Shaping a nanobody against the LeuA allosteric domain

A protein surface that mixes oily and charged side chains poses a double problem: a binder must cover the nonpolar parts closely, yet leave no buried charge without a partner. The largely helical site considered here is such a surface. It belongs to a Chitinophagaceae protein containing the allosteric (dimerisation) domain of 2-isopropylmalate synthase, LeuA. Every structure and every effect on binding described here is predicted by computation, not measured.

Target sequence: MKNSYLMHIDEQTTQGIPLEDISFLSSFKANLLEELLEEISVVEVTLSNPGSNEVAALIKVGAQSGEYTGYSVAIRWEAAIAKAFESIRYHIDLIANSPVKENIN

Starting nanobody (VHH): QVQLQESGGGLVQAGGSLRLSCAASGRGIGLLDMGWFRQAPGKEREFVAAVTGSGDSTYYADSVKGRFTISRDNAKNTVFLQMNSLKPEDTAVYYCAGGYFDDYSNPEEGMDYWGKGTQVTVSS

Predicted starting complex, target first:
Amino acid sequence: MKNSYLMHIDEQTTQGIPLEDISFLSSFKANLLEELLEEISVVEVTLSNPGSNEVAALIKVGAQSGEYTGYSVAIRWEAAIAKAFESIRYHIDLIANSPVKENIN
Amino acid sequence: QVQLQESGGGLVQAGGSLRLSCAASGRGIGLLDMGWFRQAPGKEREFVAAVTGSGDSTYYADSVKGRFTISRDNAKNTVFLQMNSLKPEDTAVYYCAGGYFDDYSNPEEGMDYWGKGTQVTVSS
Repeated sequence: MKNSYLMHIDEQTTQGIPLEDISFLSSFKANLLEELLEEISVVEVTLSNPGSNEVAALIKVGAQSGEYTGYSVAIRWEAAIAKAFESIRYHIDLIANSPVKENIN
Repeated sequence: QVQLQESGGGLVQAGGSLRLSCAASGRGIGLLDMGWFRQAPGKEREFVAAVTGSGDSTYYADSVKGRFTISRDNAKNTVFLQMNSLKPEDTAVYYCAGGYFDDYSNPEEGMDYWGKGTQVTVSS
């Protein structure tokens, strides 16, 4: 499946994590957001302190409706990215409709 | 993107064995962390076993260690749960899930995709 957006990974990422793995995970999570956001144009990924017991991920997603930022700290870099994307999803769900809850994935 | 379907559930006597399969369709399961969860009637869904996307690490709930084995075959987009020495307490609906988890004490939080479940019933 082709990505309709540009993926930008900040070169501050650790040298121990292959960029293609970061790109694959980030595109997987970003494609889930296409279920909620129209016309995603750019996804920016920044990792800090990779390879420690704490990894911070900062995610910026540019879409038709605006720019969304997610941030998370986790033990695994994969989880940091995933949780940062989930914070964006949570924010979108709060804006869209607080009485309607998604109960099926 | 990813659709998960469990199979292999059924009725089995205590002490017996059962192998659950979880087939993925759509994008596949490459790099996804995969896990098995279960829910007995009237109880919260609980973690059973997980395997990282790389396949390098596996994790088990204390209640199943030594009896259950999780494995994955990325070429077939399939995850397995081999369940040995089954006990009546293992009776539950078993769910396959995929995502990215950080803490193996709460891997459910990281799971984005869920199957519909398969019933396992262990009779005494």

Residues are numbered sequentially along each chain, not by an antibody scheme. Each step makes one substitution in the nanobody and compares it with the reference, the best design so far.

1. D102S replaces an acidic CDR3 residue with a small, neutral one. The starting design has no reliable pose, so D102 has no known partner. The variant underperforms in silico, and the starting design remains the reference. Its pose is just as uncertain, leaving no contacts to explain the difference.

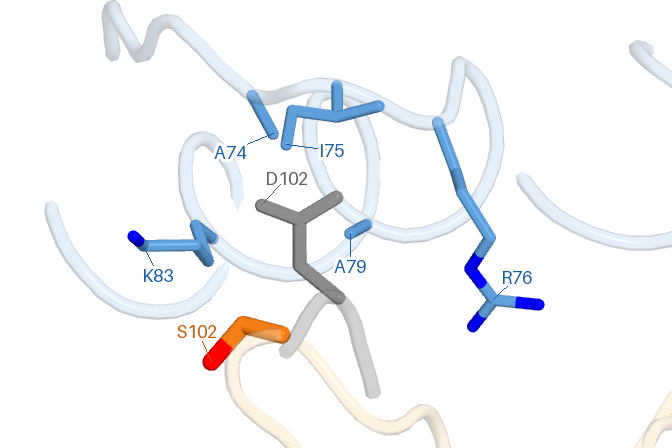
D102S near target R76, A79 and K83, with the old side chain gray, the new one orange and target residues blue. Dashes in these pictures mark polar contacts in a single prediction; the description keeps to bonds found in a majority of the models.

2. Y100T exchanges a large aromatic in CDR3 for a short, branched alcohol. The contacts of Y100 are likewise undefined. The substitution is predicted to be strongly beneficial and is carried forward. A credible pose now emerges, with T100 against target E78, A79 and A82. Alanines leave the helix surface low, and a short side chain probably lets the loop settle close to it.

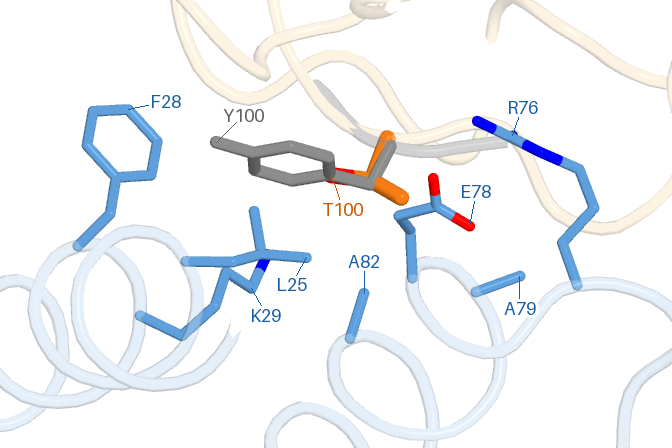
Y100T with target K29, E78, A79 and A82.

3. F101I makes the next CDR3 residue aliphatic. F101 hydrogen-bonds to target R76 through its backbone. This variant outperforms the reference in silico and replaces it. I101 keeps the backbone bond, while neighbouring T100 gains a hydrogen bond to target K29. The benefit may be indirect, with the branched side chain favoring a loop shape that positions T100 better.

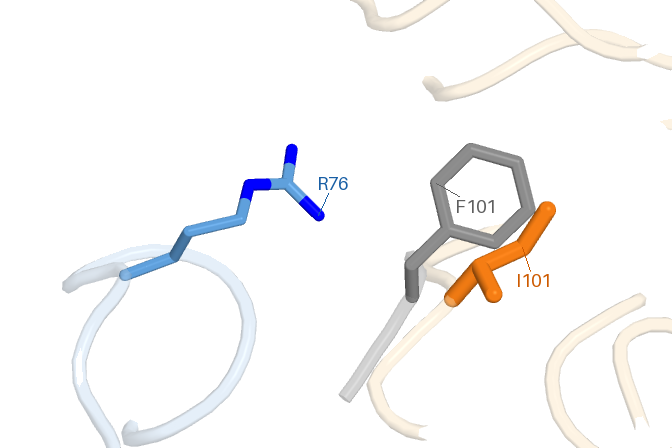
F101I beside target R76.

4. S54N lengthens a polar side chain in CDR2, where S54 makes no lasting contact with the target. The prediction is neutral, so serine stays. N54 finds no steady partner either, suggesting that this position lies outside the working interface.

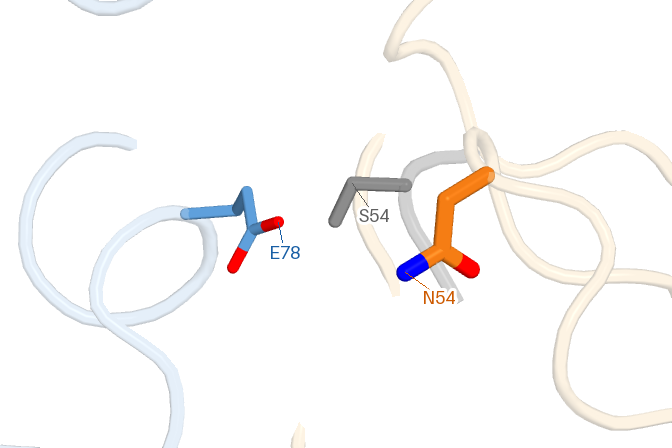
S54N with target E78.

5. G28V adds a branched side chain to a CDR1 glycine that only grazes target F24 and F28. The change is predicted to be severely deleterious, and the pose becomes unreliable. Valine may crowd the rings, or the loop may need backbone angles that glycine adopts more easily.

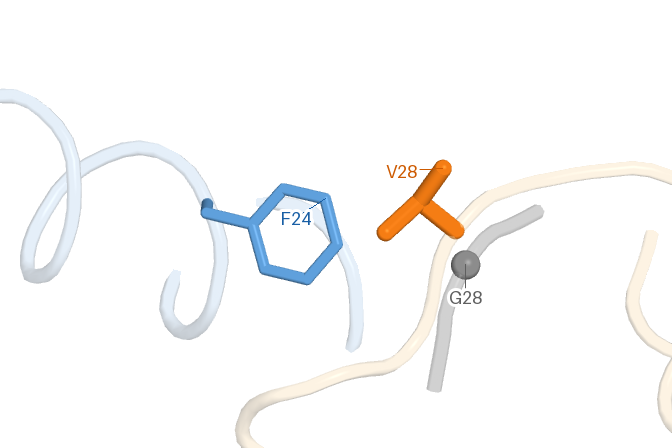
G28V near target F24, with the variant laid onto the earlier design's pose.

6. D33Y puts an aromatic ring in place of a CDR1 aspartate that forms a salt bridge with target R76. In silico, the variant underperforms by a wide margin. It has no dependable pose, plausibly because the charge pair helps fix the nanobody's orientation and neutral tyrosine cannot reproduce it.

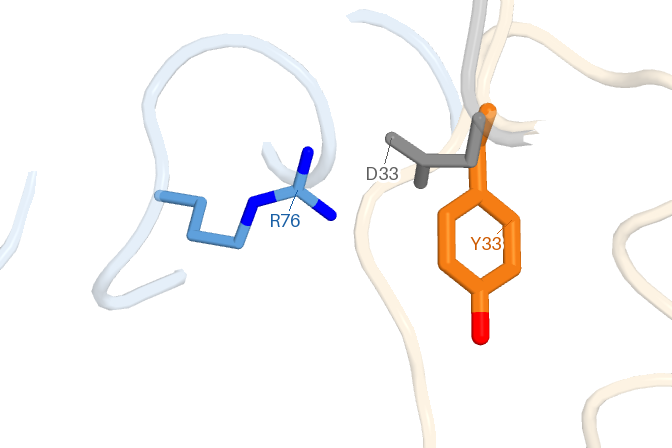
D33Y near target R76, with the variant overlaid on the earlier design's pose.

7. L31I moves the branch point of a CDR1 side chain that rests on target D21 and F24. The predicted effect is deleterious, and leucine is retained. I31 keeps those contacts and also reaches target L25 and W77, but nanobody R27 loses its hydrogen bond to the backbone of target F24. The extra packing may come at the price of shifting the loop, so touching more residues need not mean fitting better.

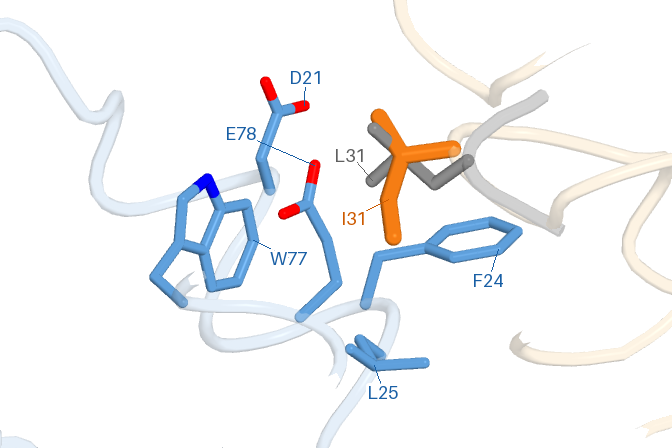
L31I among target D21, F24, L25 and W77.

8. G99A adds a methyl group at the base of CDR3, where G99 lightly brushes target K29. The variant falls far short of the reference in silico, with no trustworthy pose. That so small an addition matters suggests either very little room or a backbone conformation that depends on glycine.

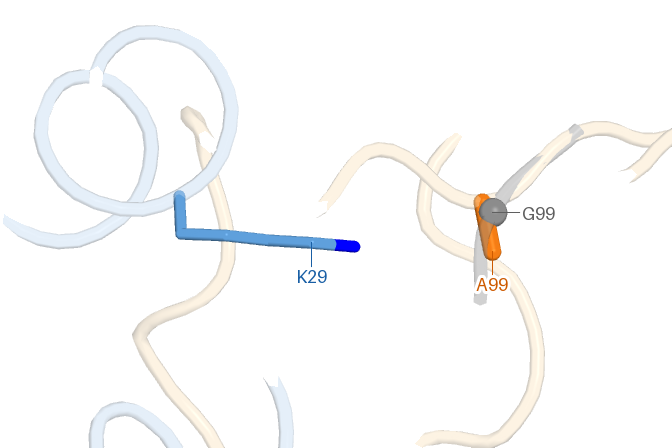
G99A near target K29, with the variant superimposed on the earlier design's pose.

9. D102L makes a charged CDR3 position nonpolar. In the current reference, D102 lies against target A79 and K83 and forms a salt bridge with the lysine. The substitution is predicted to be beneficial and joins Y100T and F101I in the reference. L102 packs against target A82 and K83. Elsewhere, nanobody Y104 gains a hydrogen bond to target R76, although nanobody D112 comes near the like charge of target E86. Covering the alanine and the lysine's hydrocarbon stem, together with the new bond, appears to outweigh the lost salt bridge. Serine, tried in a different background in step 1, offers little such nonpolar surface.

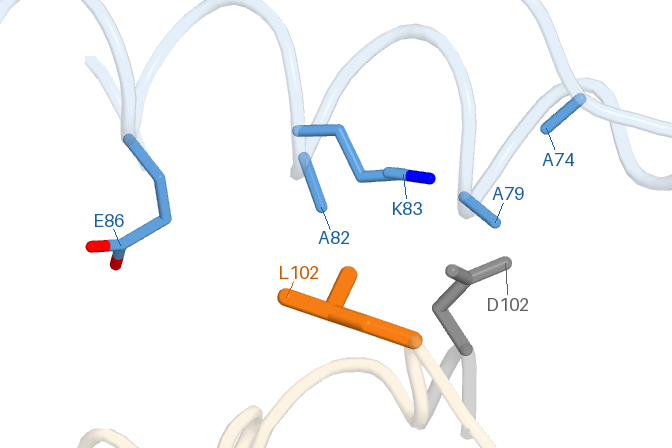
D102L with target A79, A82, K83 and E86.

10. L32E introduces a negative charge in CDR1, where nanobody L32 packs against target F28. The prediction is strongly deleterious. E32 hardly meets the ring, and the damage spreads: nanobody Q1 and V2 lose their packing on target N31 and F28 respectively, and nanobody R27 loses a hydrogen bond to target S27. A carboxylate prefers water to an aromatic face, which probably loosens this whole edge of the interface.

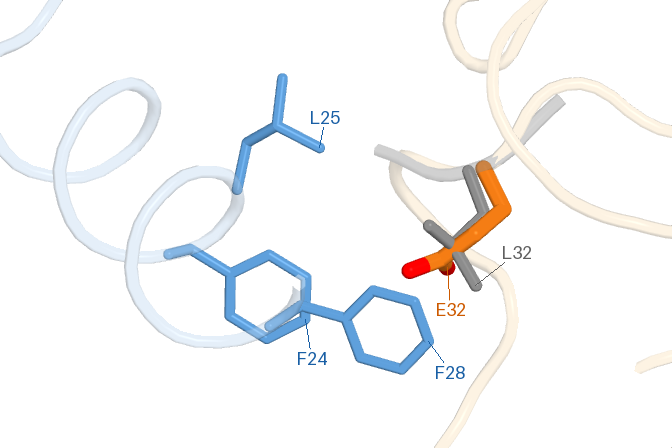
L32E beside target F24, L25 and F28.

11. G99S places a small polar side chain at the glycine that skims target K29. This variant underperforms heavily in silico and cannot be placed with confidence. A hydroxyl could in principle bond to the lysine, but as with alanine, having a side chain at all seems to be the difficulty.

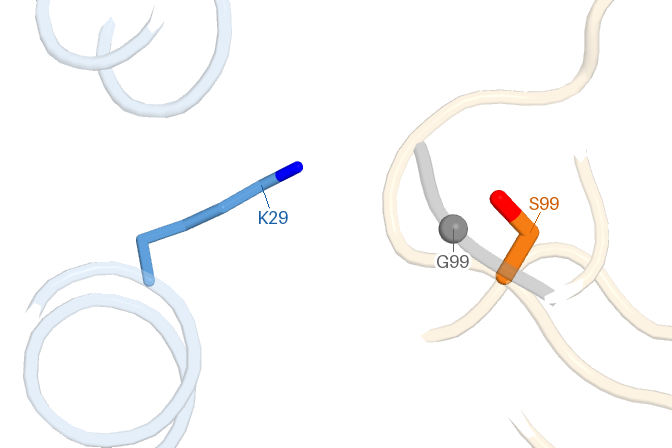
G99S near target K29.

12. T100F installs an aromatic ring in CDR3. T100 hydrogen-bonds to target K29 and sits against target E78 and A82. The substitution is predicted to be highly deleterious. F100 gives up those contacts and lies on target L25 and F28 instead. Together with the original tyrosine, this suggests that a ring is too large for the spot threonine fills, and phenylalanine also has no hydroxyl to offer the lysine.

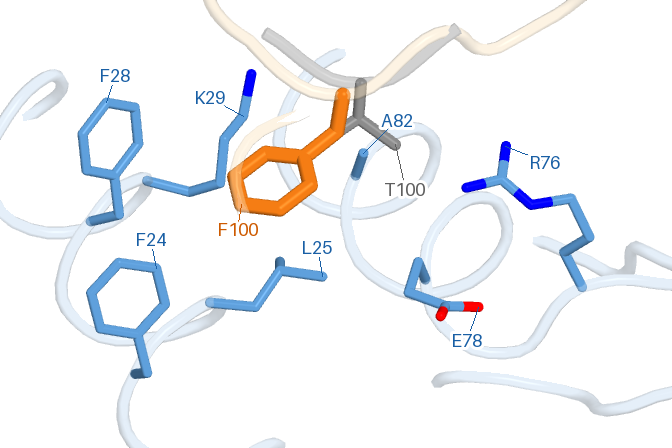
T100F with target L25, F28, K29, E78 and A82.

13. G99V tests a branched, nonpolar side chain in place of the glycine's faint contact with target K29. The reference far outperforms it in silico, and the variant's pose is uncertain. Alanine, serine and valine differ in polarity and size yet fare alike, which points to a constraint of space or backbone geometry.

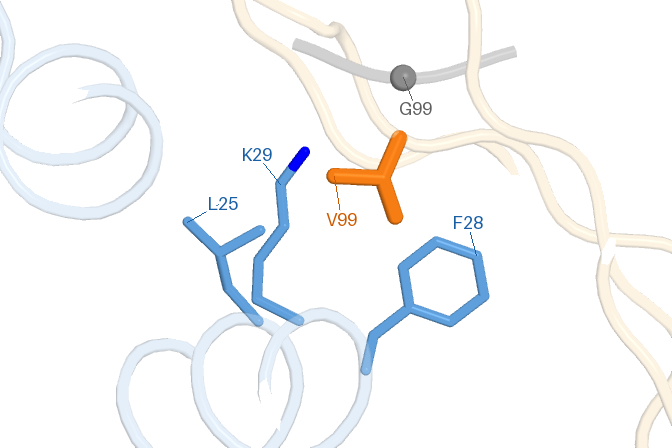
G99V near target L25, F28 and K29.

14. L32I swaps the CDR1 leucine that rests on target F28 for its isomer. The change is predicted to be neutral, and the reference keeps leucine. I32 holds on to target F28 and adds target F24, while nanobody Y104 loses its hydrogen bond to target R76. Gain and loss may cancel, and the position appears to accept either aliphatic shape.

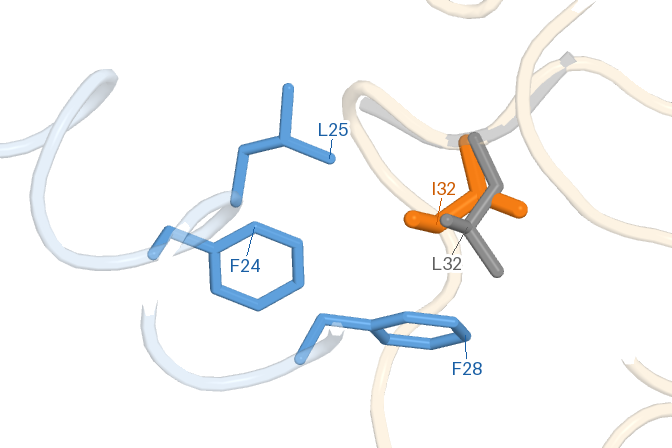
L32I with target F24, L25 and F28.

15. D33I puts a branched hydrocarbon where the CDR1 aspartate pairs with target R76. A large deleterious effect is predicted, and no convincing pose remains. Isoleucine and tyrosine have different shapes but both lack the negative charge, strengthening the inference that this salt bridge anchors the complex.

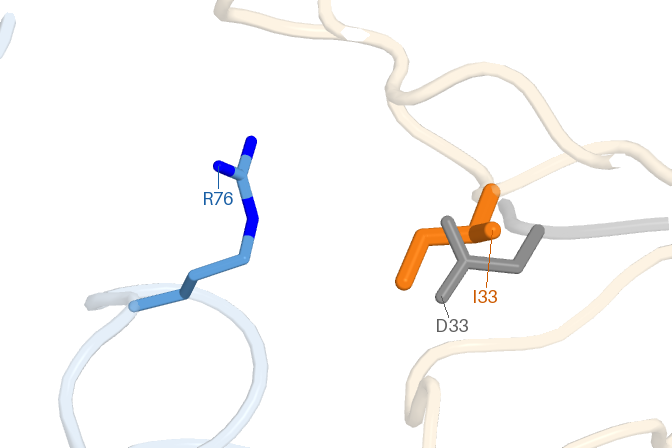
D33I near target R76.

16. L32G removes the side chain that covers target F28. In silico, the result greatly underperforms the reference. G32 has no persistent contact, nanobody Q1 leaves target N31, and nanobody R27 loses both its hydrogen bond to target S27 and its packing on target F28. The leucine seems to support these neighbouring contacts as well as making its own.

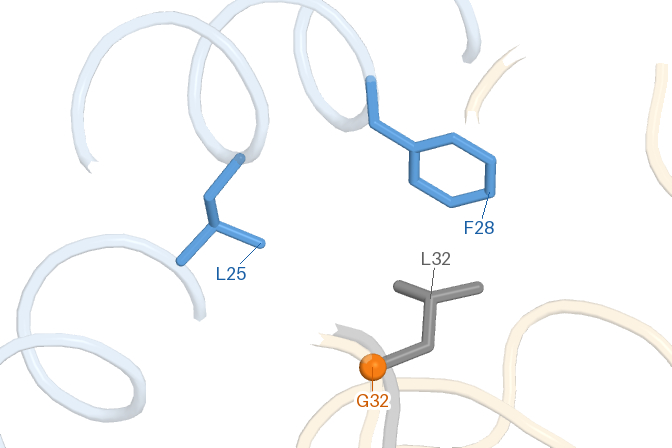
L32G with target L25 and F28.

17. L32W offers a large aromatic side chain in place of the leucine lying on target F28. It is predicted to be strongly deleterious. W32 still packs on target F28, but nanobody Q1 loses contact with target N31. That loss alone hardly explains so large a drop, though the bulky ring may keep the surfaces from closing.

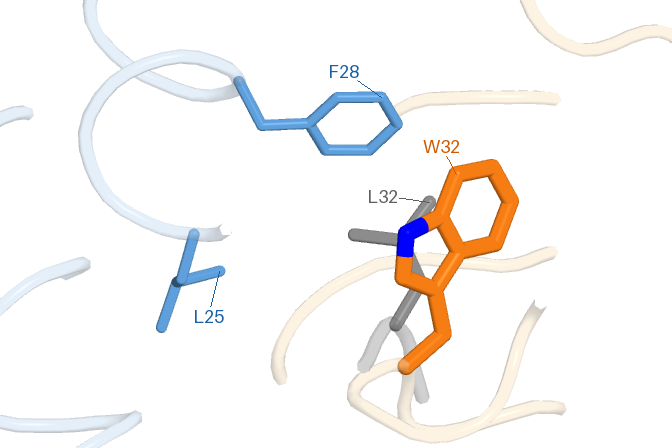
L32W beside target L25 and F28.

The best design overall is the reference from step 9, carrying Y100T, F101I and D102L. It far outperforms the starting nanobody in silico and has a confidently predicted interface.

Final nanobody: QVQLQESGGGLVQAGGSLRLSCAASGRGIGLLDMGWFRQAPGKEREFVAAVTGSGDSTYYADSVKGRFTISRDNAKNTVFLQMNSLKPEDTAVYYCAGGTILDYSNPEEGMDYWGKGTQVTVSS

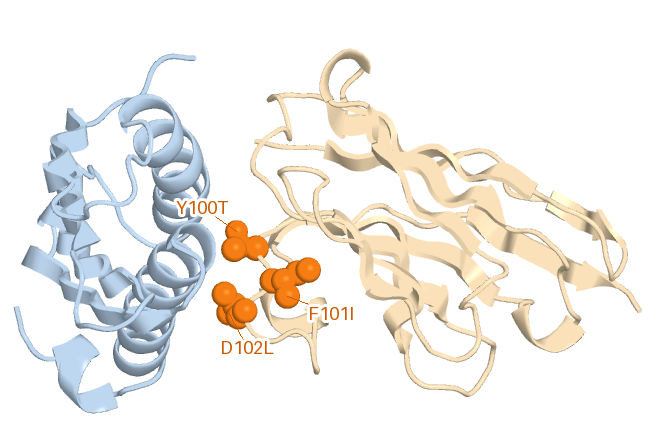
The whole final complex, with the target pale blue, the nanobody pale orange and the side chains that differ from the start as orange spheres.

The predictions favor a binder that covers this target's nonpolar patch and pairs with its basic residues. Target F28 is the centre of the packing, surrounded by nanobody V2, R27, L32 and Y113. Nanobody position 32 is best served by a medium aliphatic side chain, leucine or isoleucine, and at position 31 leucine is preferred against target D21 and F24. Target R76 is the polar centre, forming a salt bridge with nanobody D33 and hydrogen bonds with Y104 and the backbone of I101. Target K29 pairs with nanobody T100 and D112, although D112 also sits near the acidic target E86.

Along the target helix that runs from E78 to K83, the models favor a small hydroxyl-bearing residue at nanobody position 100, isoleucine over phenylalanine at 101, and leucine at 102, even at the cost of a salt bridge. They disfavor adding side chains at nanobody G28 or G99, replacing D33 with a bulky neutral residue, placing a ring at 100, and making position 32 acidic, very small or very large.